A nanobody against a PilZ domain protein

The starting design is a 113-residue nanobody that sits against several loops and a stretch of strand on a PilZ domain-containing protein from Arhodomonas aquaeolei. All structures and mutation effects here are computed, not measured.

Target: MRDARRRPRDVVGQFFPIHHRETGALVGYLTDVSVDGGMLEAHEPLDSGEVYPLELVLETPVDGTDRIAFDARCVWAHKERNAVFHRVGFELVSEDDTVRRQLRAVAERFRLDP

Starting design: DVQLVESGGGLVQPGGSLRLSCAASESIPSRVPLAWYRQGPGEQRELVAVIIEGDPPLYADSVKGRFTISRDNAKNMVYLLMSNLRPEDTAVYYCNRFWRGPWGQGTQVTVSS

Backbone model:
């Protein structure tokens, strides 16, 4: 039995930084991807309900893409006492299936499934 | 795969200091985050500190102001300087890349009077 939120994949040599597209600031790191959303770890809290213009930057392209721009609504944010990062659950805001396919390809390639 | 070997642990009195070292078997790109974790008796492994190129290091709240993570890319080393140690800091300490790979054996830190 495993807490589904307890650990990312054991894929070595790749990490998944997420930046705010407008400011360029590092927001956090992608940890899980699902059909309509995902989870990331952020060093500052995000506000529940707010939509953020984000961009995932890949070191190694997946299916010919190395940057995936997406809009995400923060659904929940939680930081356990003494944790370094806030855990943030988000949902994708776009109706564009291209973003969903791109993120799914990343998740399958690097085993980021929930 | 890259091996990371921890050292520098030991027995220390409350209020004391230790410097932990982590030697990587090969160069790790500077932009790959490196981290220290710890696992106390009966507890899950927890992230203590992470060093990220271009940003200030991040720390668990319980160690802010007392612990300092640093990195020497030329020597393939990561360090954790621990000061003002408390009994609650007793744990096995591990270093790793932020998104994990194989864990080393760790180095034991015991804070006891």
């Amino acid at each position: 039995m495993r807490d589904a939120r307890r650990r990312p994949r054991d894929v070595v040599g790749q990490f998944f930084p997420i930046h705010h597209r407008e400011t360029g600031a590092l927001v956090g790191y992608l940890t899980d991807v699902s059909v309509d959303g995902g989870m990331l770890e952020a060093h500052e809290p995000l506000d529940s309900g707010e939509v953020y213009p984000l961009e995932l930057v890949l070191e190694t392209p997946v299916d010919g893409t190395d940057r995936i721009a997406f809009d995400a609504r923060c659904v929940w944010a939680h930081k356990e006492r003494n944790a370094v990062f806030h855990r943030v659950g988000f949902e994708l805001v776009s109706e564009d299936d291209t973003v969903r396919r791109q993120l799914r390809a990343v998740a399958e390639r690097f085993r980021l499934d929930p | 795969d890259v091996q990371l070997v921890e050292s520098g642990g030991g027995l220390v009195q409350p209020g004391g200091s230790l410097r932990l070292s982590c030697a990587a078997s090969e160069s790790i790109p500077s932009r790959v985050p490196l981290a220290w974790y710890r696992q106390g008796p009966g507890e899950q492994r927890e992230l203590v500190a992470v060093i990220i190129e271009g940003d200030p290091p991040l720390y668990a709240d319980s160690v802010k102001g007392r612990f300092t993570i640093s990195r020497d890319n030329a020597k393939n080393m990561v360090y954790l300087l621990m000061s003002n140690l408390r009994p609650e800091d007793t744990a096995v300490y591990y270093c790793n890349r932020f998104w994990r790979g194989p864990w080393g054996q760790g180095t034991q830190v015991t804070v006891s009077s």

Numbering is sequential along each chain, not by an antibody scheme. The binder's L47, V50, I52, L58 and F98 cover target Y29, H43, V84 and F85, while its P33 and W99 meet target F15. Binder R31 and D61 form salt bridges with target E59 and K79, and binder E46 and S62 hydrogen-bond to target N82. Each candidate is made from, and compared with, the best design so far, called the parent sequence.

Q: What does Y59L+G101N do?

A: It scores far below the parent sequence. Binder Y59 in CDR2 only grazes target V84, and G101 in CDR3 has no steady contact. The model cannot place the candidate reliably, and these sparse contacts neither explain why nor single out a mutation.

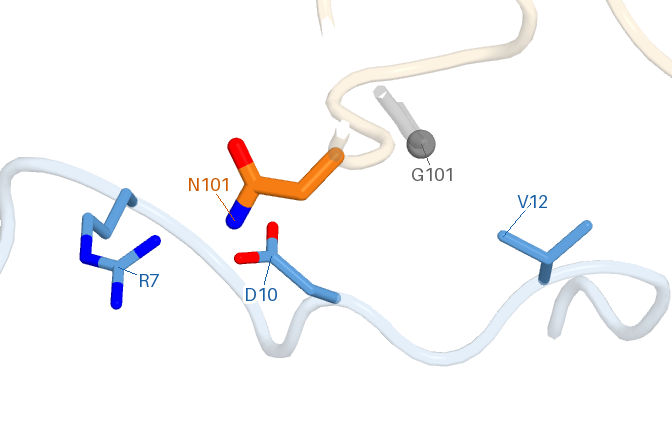
G101N laid onto the parent's pose near target R7, D10 and V12, with old side chains gray, new ones orange and target residues blue. The close-ups each come from a single predicted structure, whose polar contacts are dashed; the discussion ignores those that don't recur across predictions.

Q: How does D55P in CDR2 fare?

A: It is predicted to bind better and joins the parent sequence. The aspartate just brushes target L26, whereas proline packs against both L26 and H43. A nonpolar ring probably suits the leucine better than a charge does, and may also steady the binder's loop.

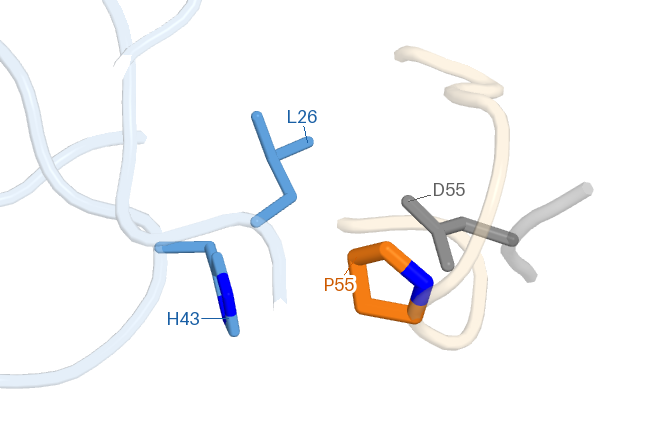
D55P with target L26 and H43.

Q: What about P33L in CDR1?

A: By the model, it is much less likely to bind. Proline rests against target F15 and Y29, while the leucine candidate finds no dependable pose. The longer side chain may not fit by these aromatic rings, or the loop may need proline's rigidity.

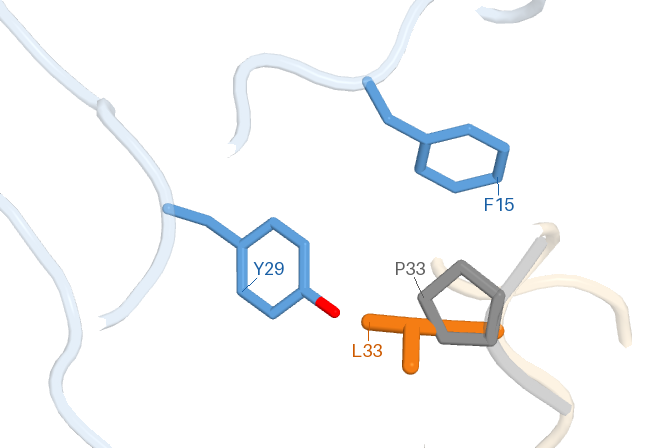
P33L laid onto the parent's pose, with target F15 and Y29.

Q: And G101L in CDR3?

A: This scores below the parent sequence. Glycine lightly touches target V12, and leucine instead lies against target R9. The new contact brings no benefit, perhaps because a long hydrophobic side chain is a poor partner for this charged stretch.

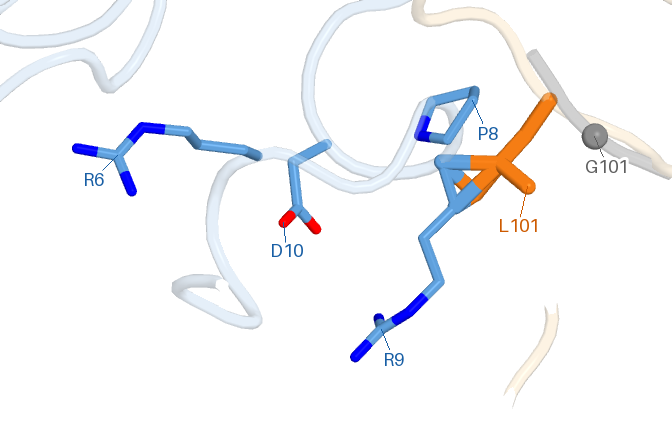
G101L with target R6, P8, R9 and D10.

Q: What happens with P102G?

A: The score is about level, and the parent sequence stays. Neither residue at this CDR3 position holds a contact with the target, so the interface appears not to depend on it.

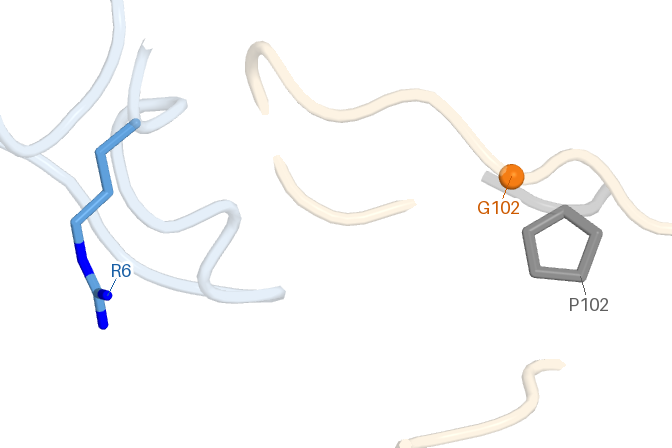
P102G with target R6.

Q: How does I52V+R100Y compare?

A: The pair scores above the parent sequence, and both mutations are carried forward. In CDR2, isoleucine packs on target Y29, while the smaller valine meets L26. In CDR3, arginine lies against target V12 and G13, while tyrosine only skims them and D10. Binder K64 also moves away from the like-charged target K79. Better CDR2 packing or less repulsion could contribute, but neither mutation can be credited alone.

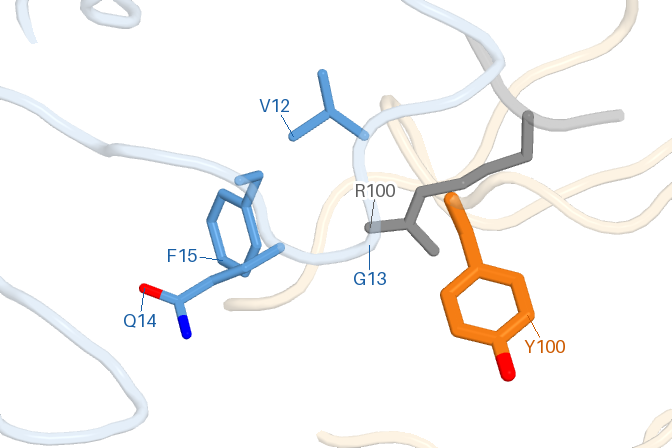
R100Y with target V12, G13, Q14 and F15.

Q: What follows from L58A in CDR2?

A: Predicted binding is essentially unchanged, so leucine stays. It packs against target H43, V84 and F85, whereas alanine only grazes V84. Binder E46 also loses its hydrogen bond to target N82, and binder K64 returns near target K79. The contacts do not explain why these losses cost so little.

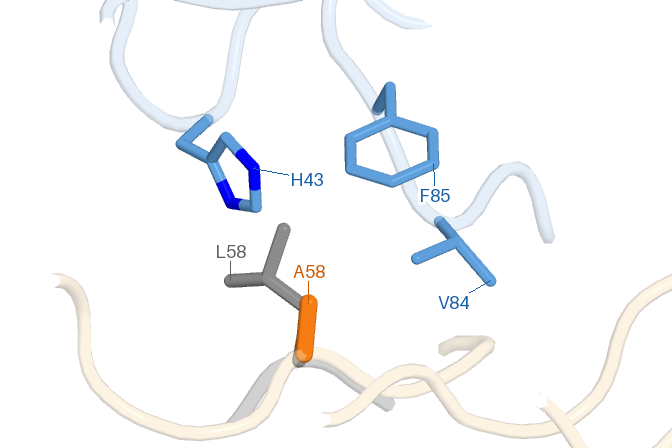
L58A with target H43, V84 and F85.

Q: What is the effect of G101V?

A: It ties roughly with the parent sequence and is not kept. Valine turns glycine's faint touch on target D10 into packing, and binder K64 again nears target K79. Unlike leucine, the shorter valine seems tolerated, though it offers an aspartate no polar partner.

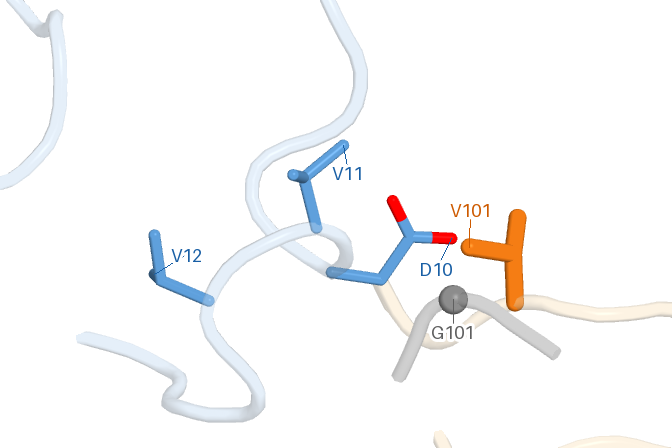
G101V with target D10, V11 and V12.

Q: How does W99F in CDR3 do?

A: The model sees little difference, and tryptophan remains. It packs on target R9, V12, F15 and T31. Phenylalanine keeps F15 and T31 and exchanges the others for Y29, suggesting that either aromatic ring can serve here.

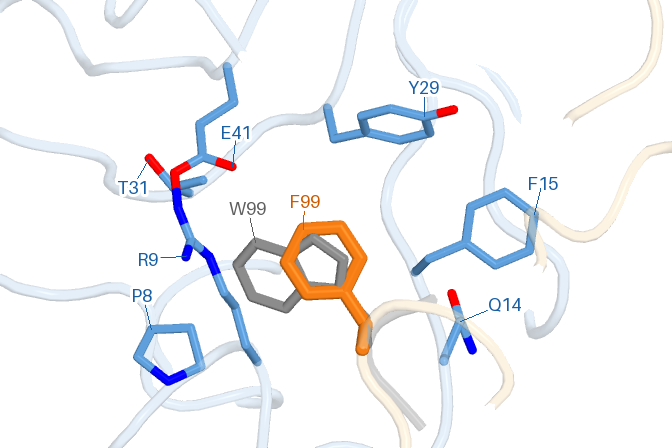
W99F with target P8, R9, Q14, F15, Y29, T31 and E41.

Q: What comes of P55L+G101S?

A: The candidate is predicted to bind far worse. Leucine still meets target L26 and H43, serine packs on target D10 where glycine hardly reaches, and binder K64 approaches target K79. The contacts do not account for such a drop. Losing proline's hold on the backbone is a possible cause, but the mutations are not separated.

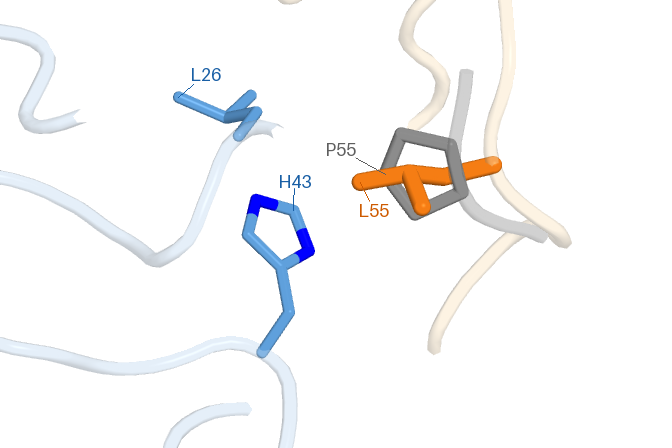
P55L with target L26 and H43.

Q: And R31H+L58Q?

A: It scores far below the parent sequence, with no reliable pose. In the parent, binder R31 in CDR1 only brushes target F15 and E59, while L58 packs on target H43, V84 and F85. Histidine gives up arginine's reach and most of its charge, and glutamine brings a polar group to a largely nonpolar patch. Either could matter.

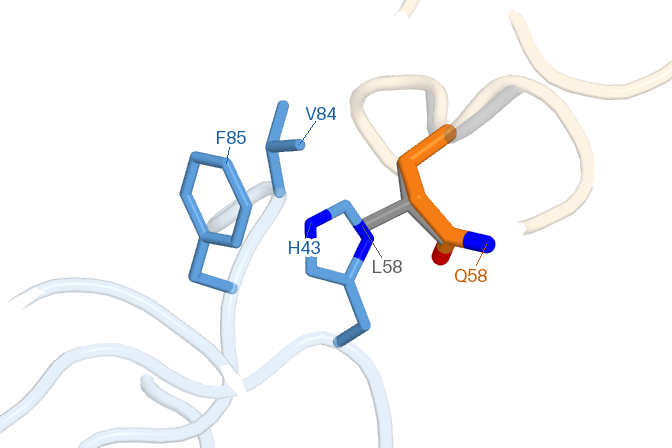
L58Q laid onto the parent's pose, with target H43, V84 and F85.

Q: What does P33V do?

A: The model rates it less likely to bind. Valine keeps proline's contact with target Y29 but loses F15. Neighboring binder V32 loses F15 too, although binder V50 gains target V84. As with leucine, nonpolar character is not enough, which suggests that proline's shape helps hold CDR1 against F15.

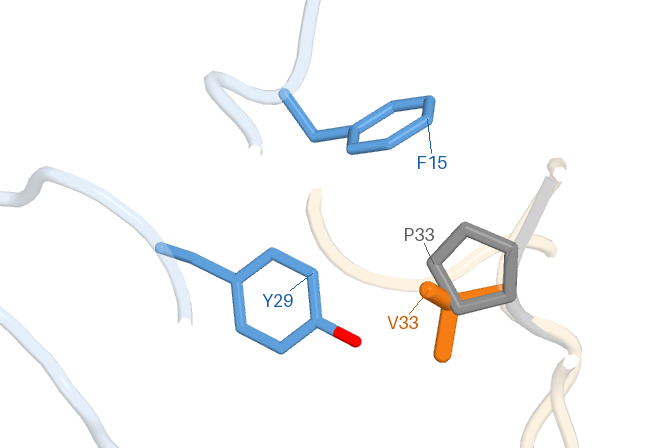
P33V with target F15 and Y29.

Q: How does F98L in CDR3 fare?

A: It scores above the parent sequence and is carried forward. Leucine packs on target Y29 and F85, just as phenylalanine does. Next door, binder W99 leaves target F15 and gains E41 and F85, so the smaller residue may make room for the tryptophan. The gain comes despite binder K64 lying near target K79.

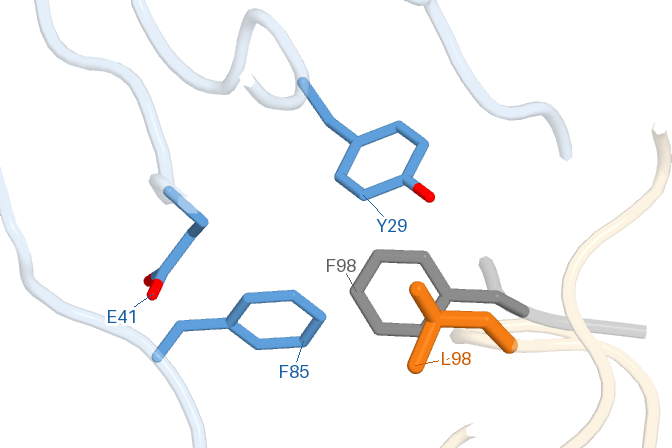
F98L with target Y29, E41 and F85.

Q: What about V50I+L58F?

A: Predicted binding is far worse, and the model settles on no trustworthy pose. In the parent sequence, both CDR2 residues press on target V84 and F85, with L58 also reaching H43. Enlarging both may overcrowd this patch, though the share of each is unknown.

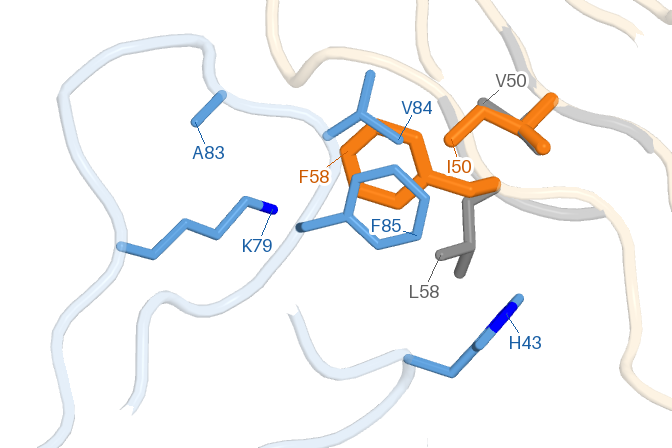
V50I and L58F laid onto the parent's pose, with target H43, K79, A83, V84 and F85.

Q: What happens with P33K?

A: This candidate is much less likely to bind, by the model. Proline's packing on target F15 and Y29 gives way to an uncertain pose. Lysine is long, flexible and charged, and its result, like those of leucine and valine, points to a need for the compact, rigid ring.

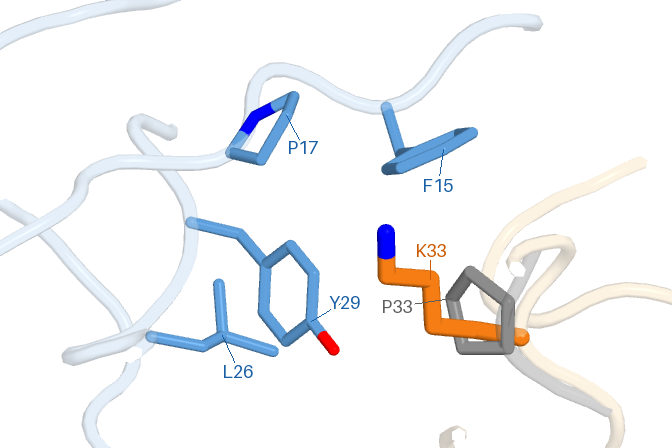
P33K laid onto the parent's pose, with target F15, P17, L26 and Y29.

Q: What does L58Q do by itself?

A: It scores far below the parent sequence. Glutamine keeps leucine's contact with target H43 but loses V84 and F85. Since alanine also gives up this packing at little cost, the likelier problem is a polar amide beside hydrophobic residues. This mutation could be enough to explain the R31H+L58Q result, although the parent has since changed.

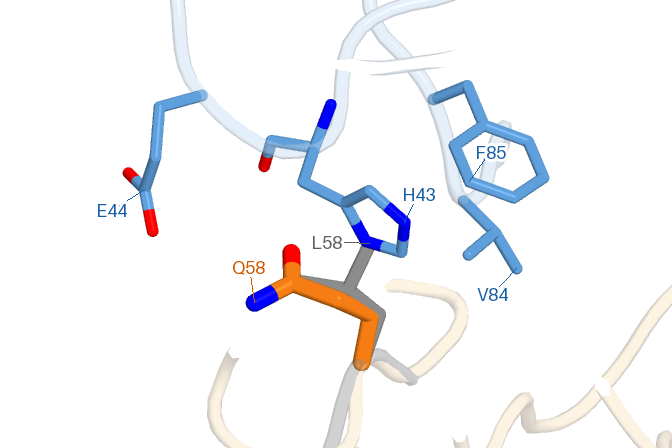
L58Q with target H43, E44, V84 and F85.

Q: How does V32L+V50A compare?

A: The model predicts much weaker binding. In CDR1, leucine keeps valine's contact with target F15, but in CDR2, alanine no longer reaches target V84 or F85. Binder V52 gains target Y29 and binder Y100 gains target V12, without making up the loss. A gap at position 50 is a plausible cause, though V32L may contribute.

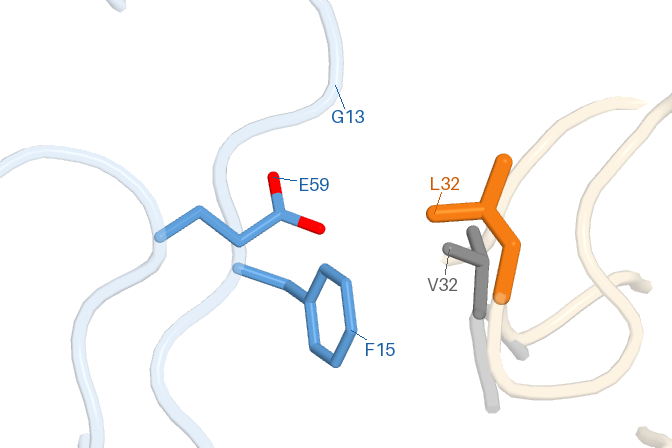
V32L with target G13, F15 and E59, with the old binder laid onto the new pose.

Q: And Y100D in CDR3?

A: It scores about the same, so tyrosine stays. Tyrosine packs on target G13, while aspartate only skims V12 and G13. Tolerance of so different a side chain suggests that this position contributes little.

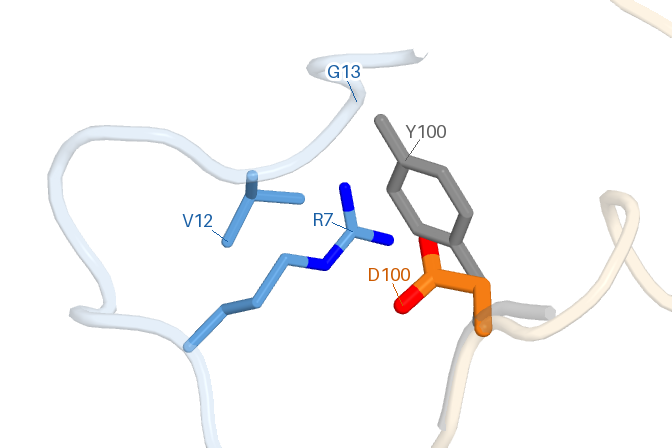
Y100D with target R7, V12 and G13, with the old binder laid onto the new pose.

The best design overall carries I52V+D55P+F98L+R100Y. It scores far above the starting design, and its predicted interface is confident.

Final design: DVQLVESGGGLVQPGGSLRLSCAASESIPSRVPLAWYRQGPGEQRELVAVIVEGPPPLYADSVKGRFTISRDNAKNMVYLLMSNLRPEDTAVYYCNRLWYGPWGQGTQVTVSS

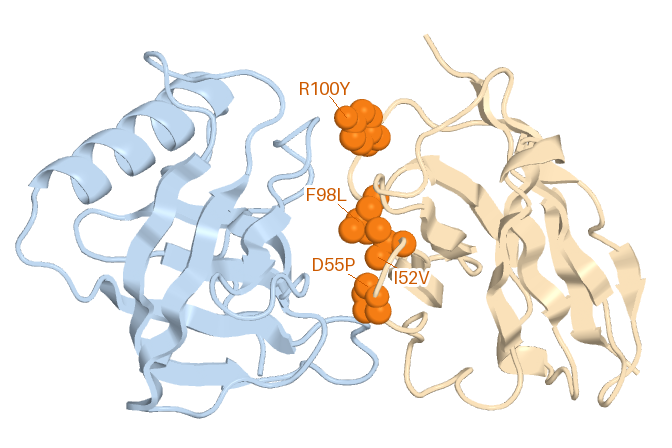
The final complex, with the target pale blue, the binder pale orange and the side chains that differ from the start as orange spheres.

For this target, the predictions favor closely fitted nonpolar side chains over its aromatic and hydrophobic surface. In the binder, that means proline at 33 against target F15 and Y29, and proline at 55 beside V52 against target L26. Binder L47, V50 and L58 cover target V84 and F85, although alanine is tolerated at 58. Leucine is preferred to phenylalanine at 98, against target Y29 and F85, with an aromatic residue beside it at 99.

Around this core, the final model retains salt bridges from binder R31 and D61 to target E59 and K79, and hydrogen bonds from binder D61 and S62 to target N82, none of them tested in isolation. Binder positions 100 and 102 appear permissive, and 101 accepts glycine or valine.

The predictions argue against replacing binder P33, or placing glutamine at 58 or leucine at 101. More tentatively, since the evidence comes from paired mutations, they also discourage resizing V50, enlarging L58 or giving up P55.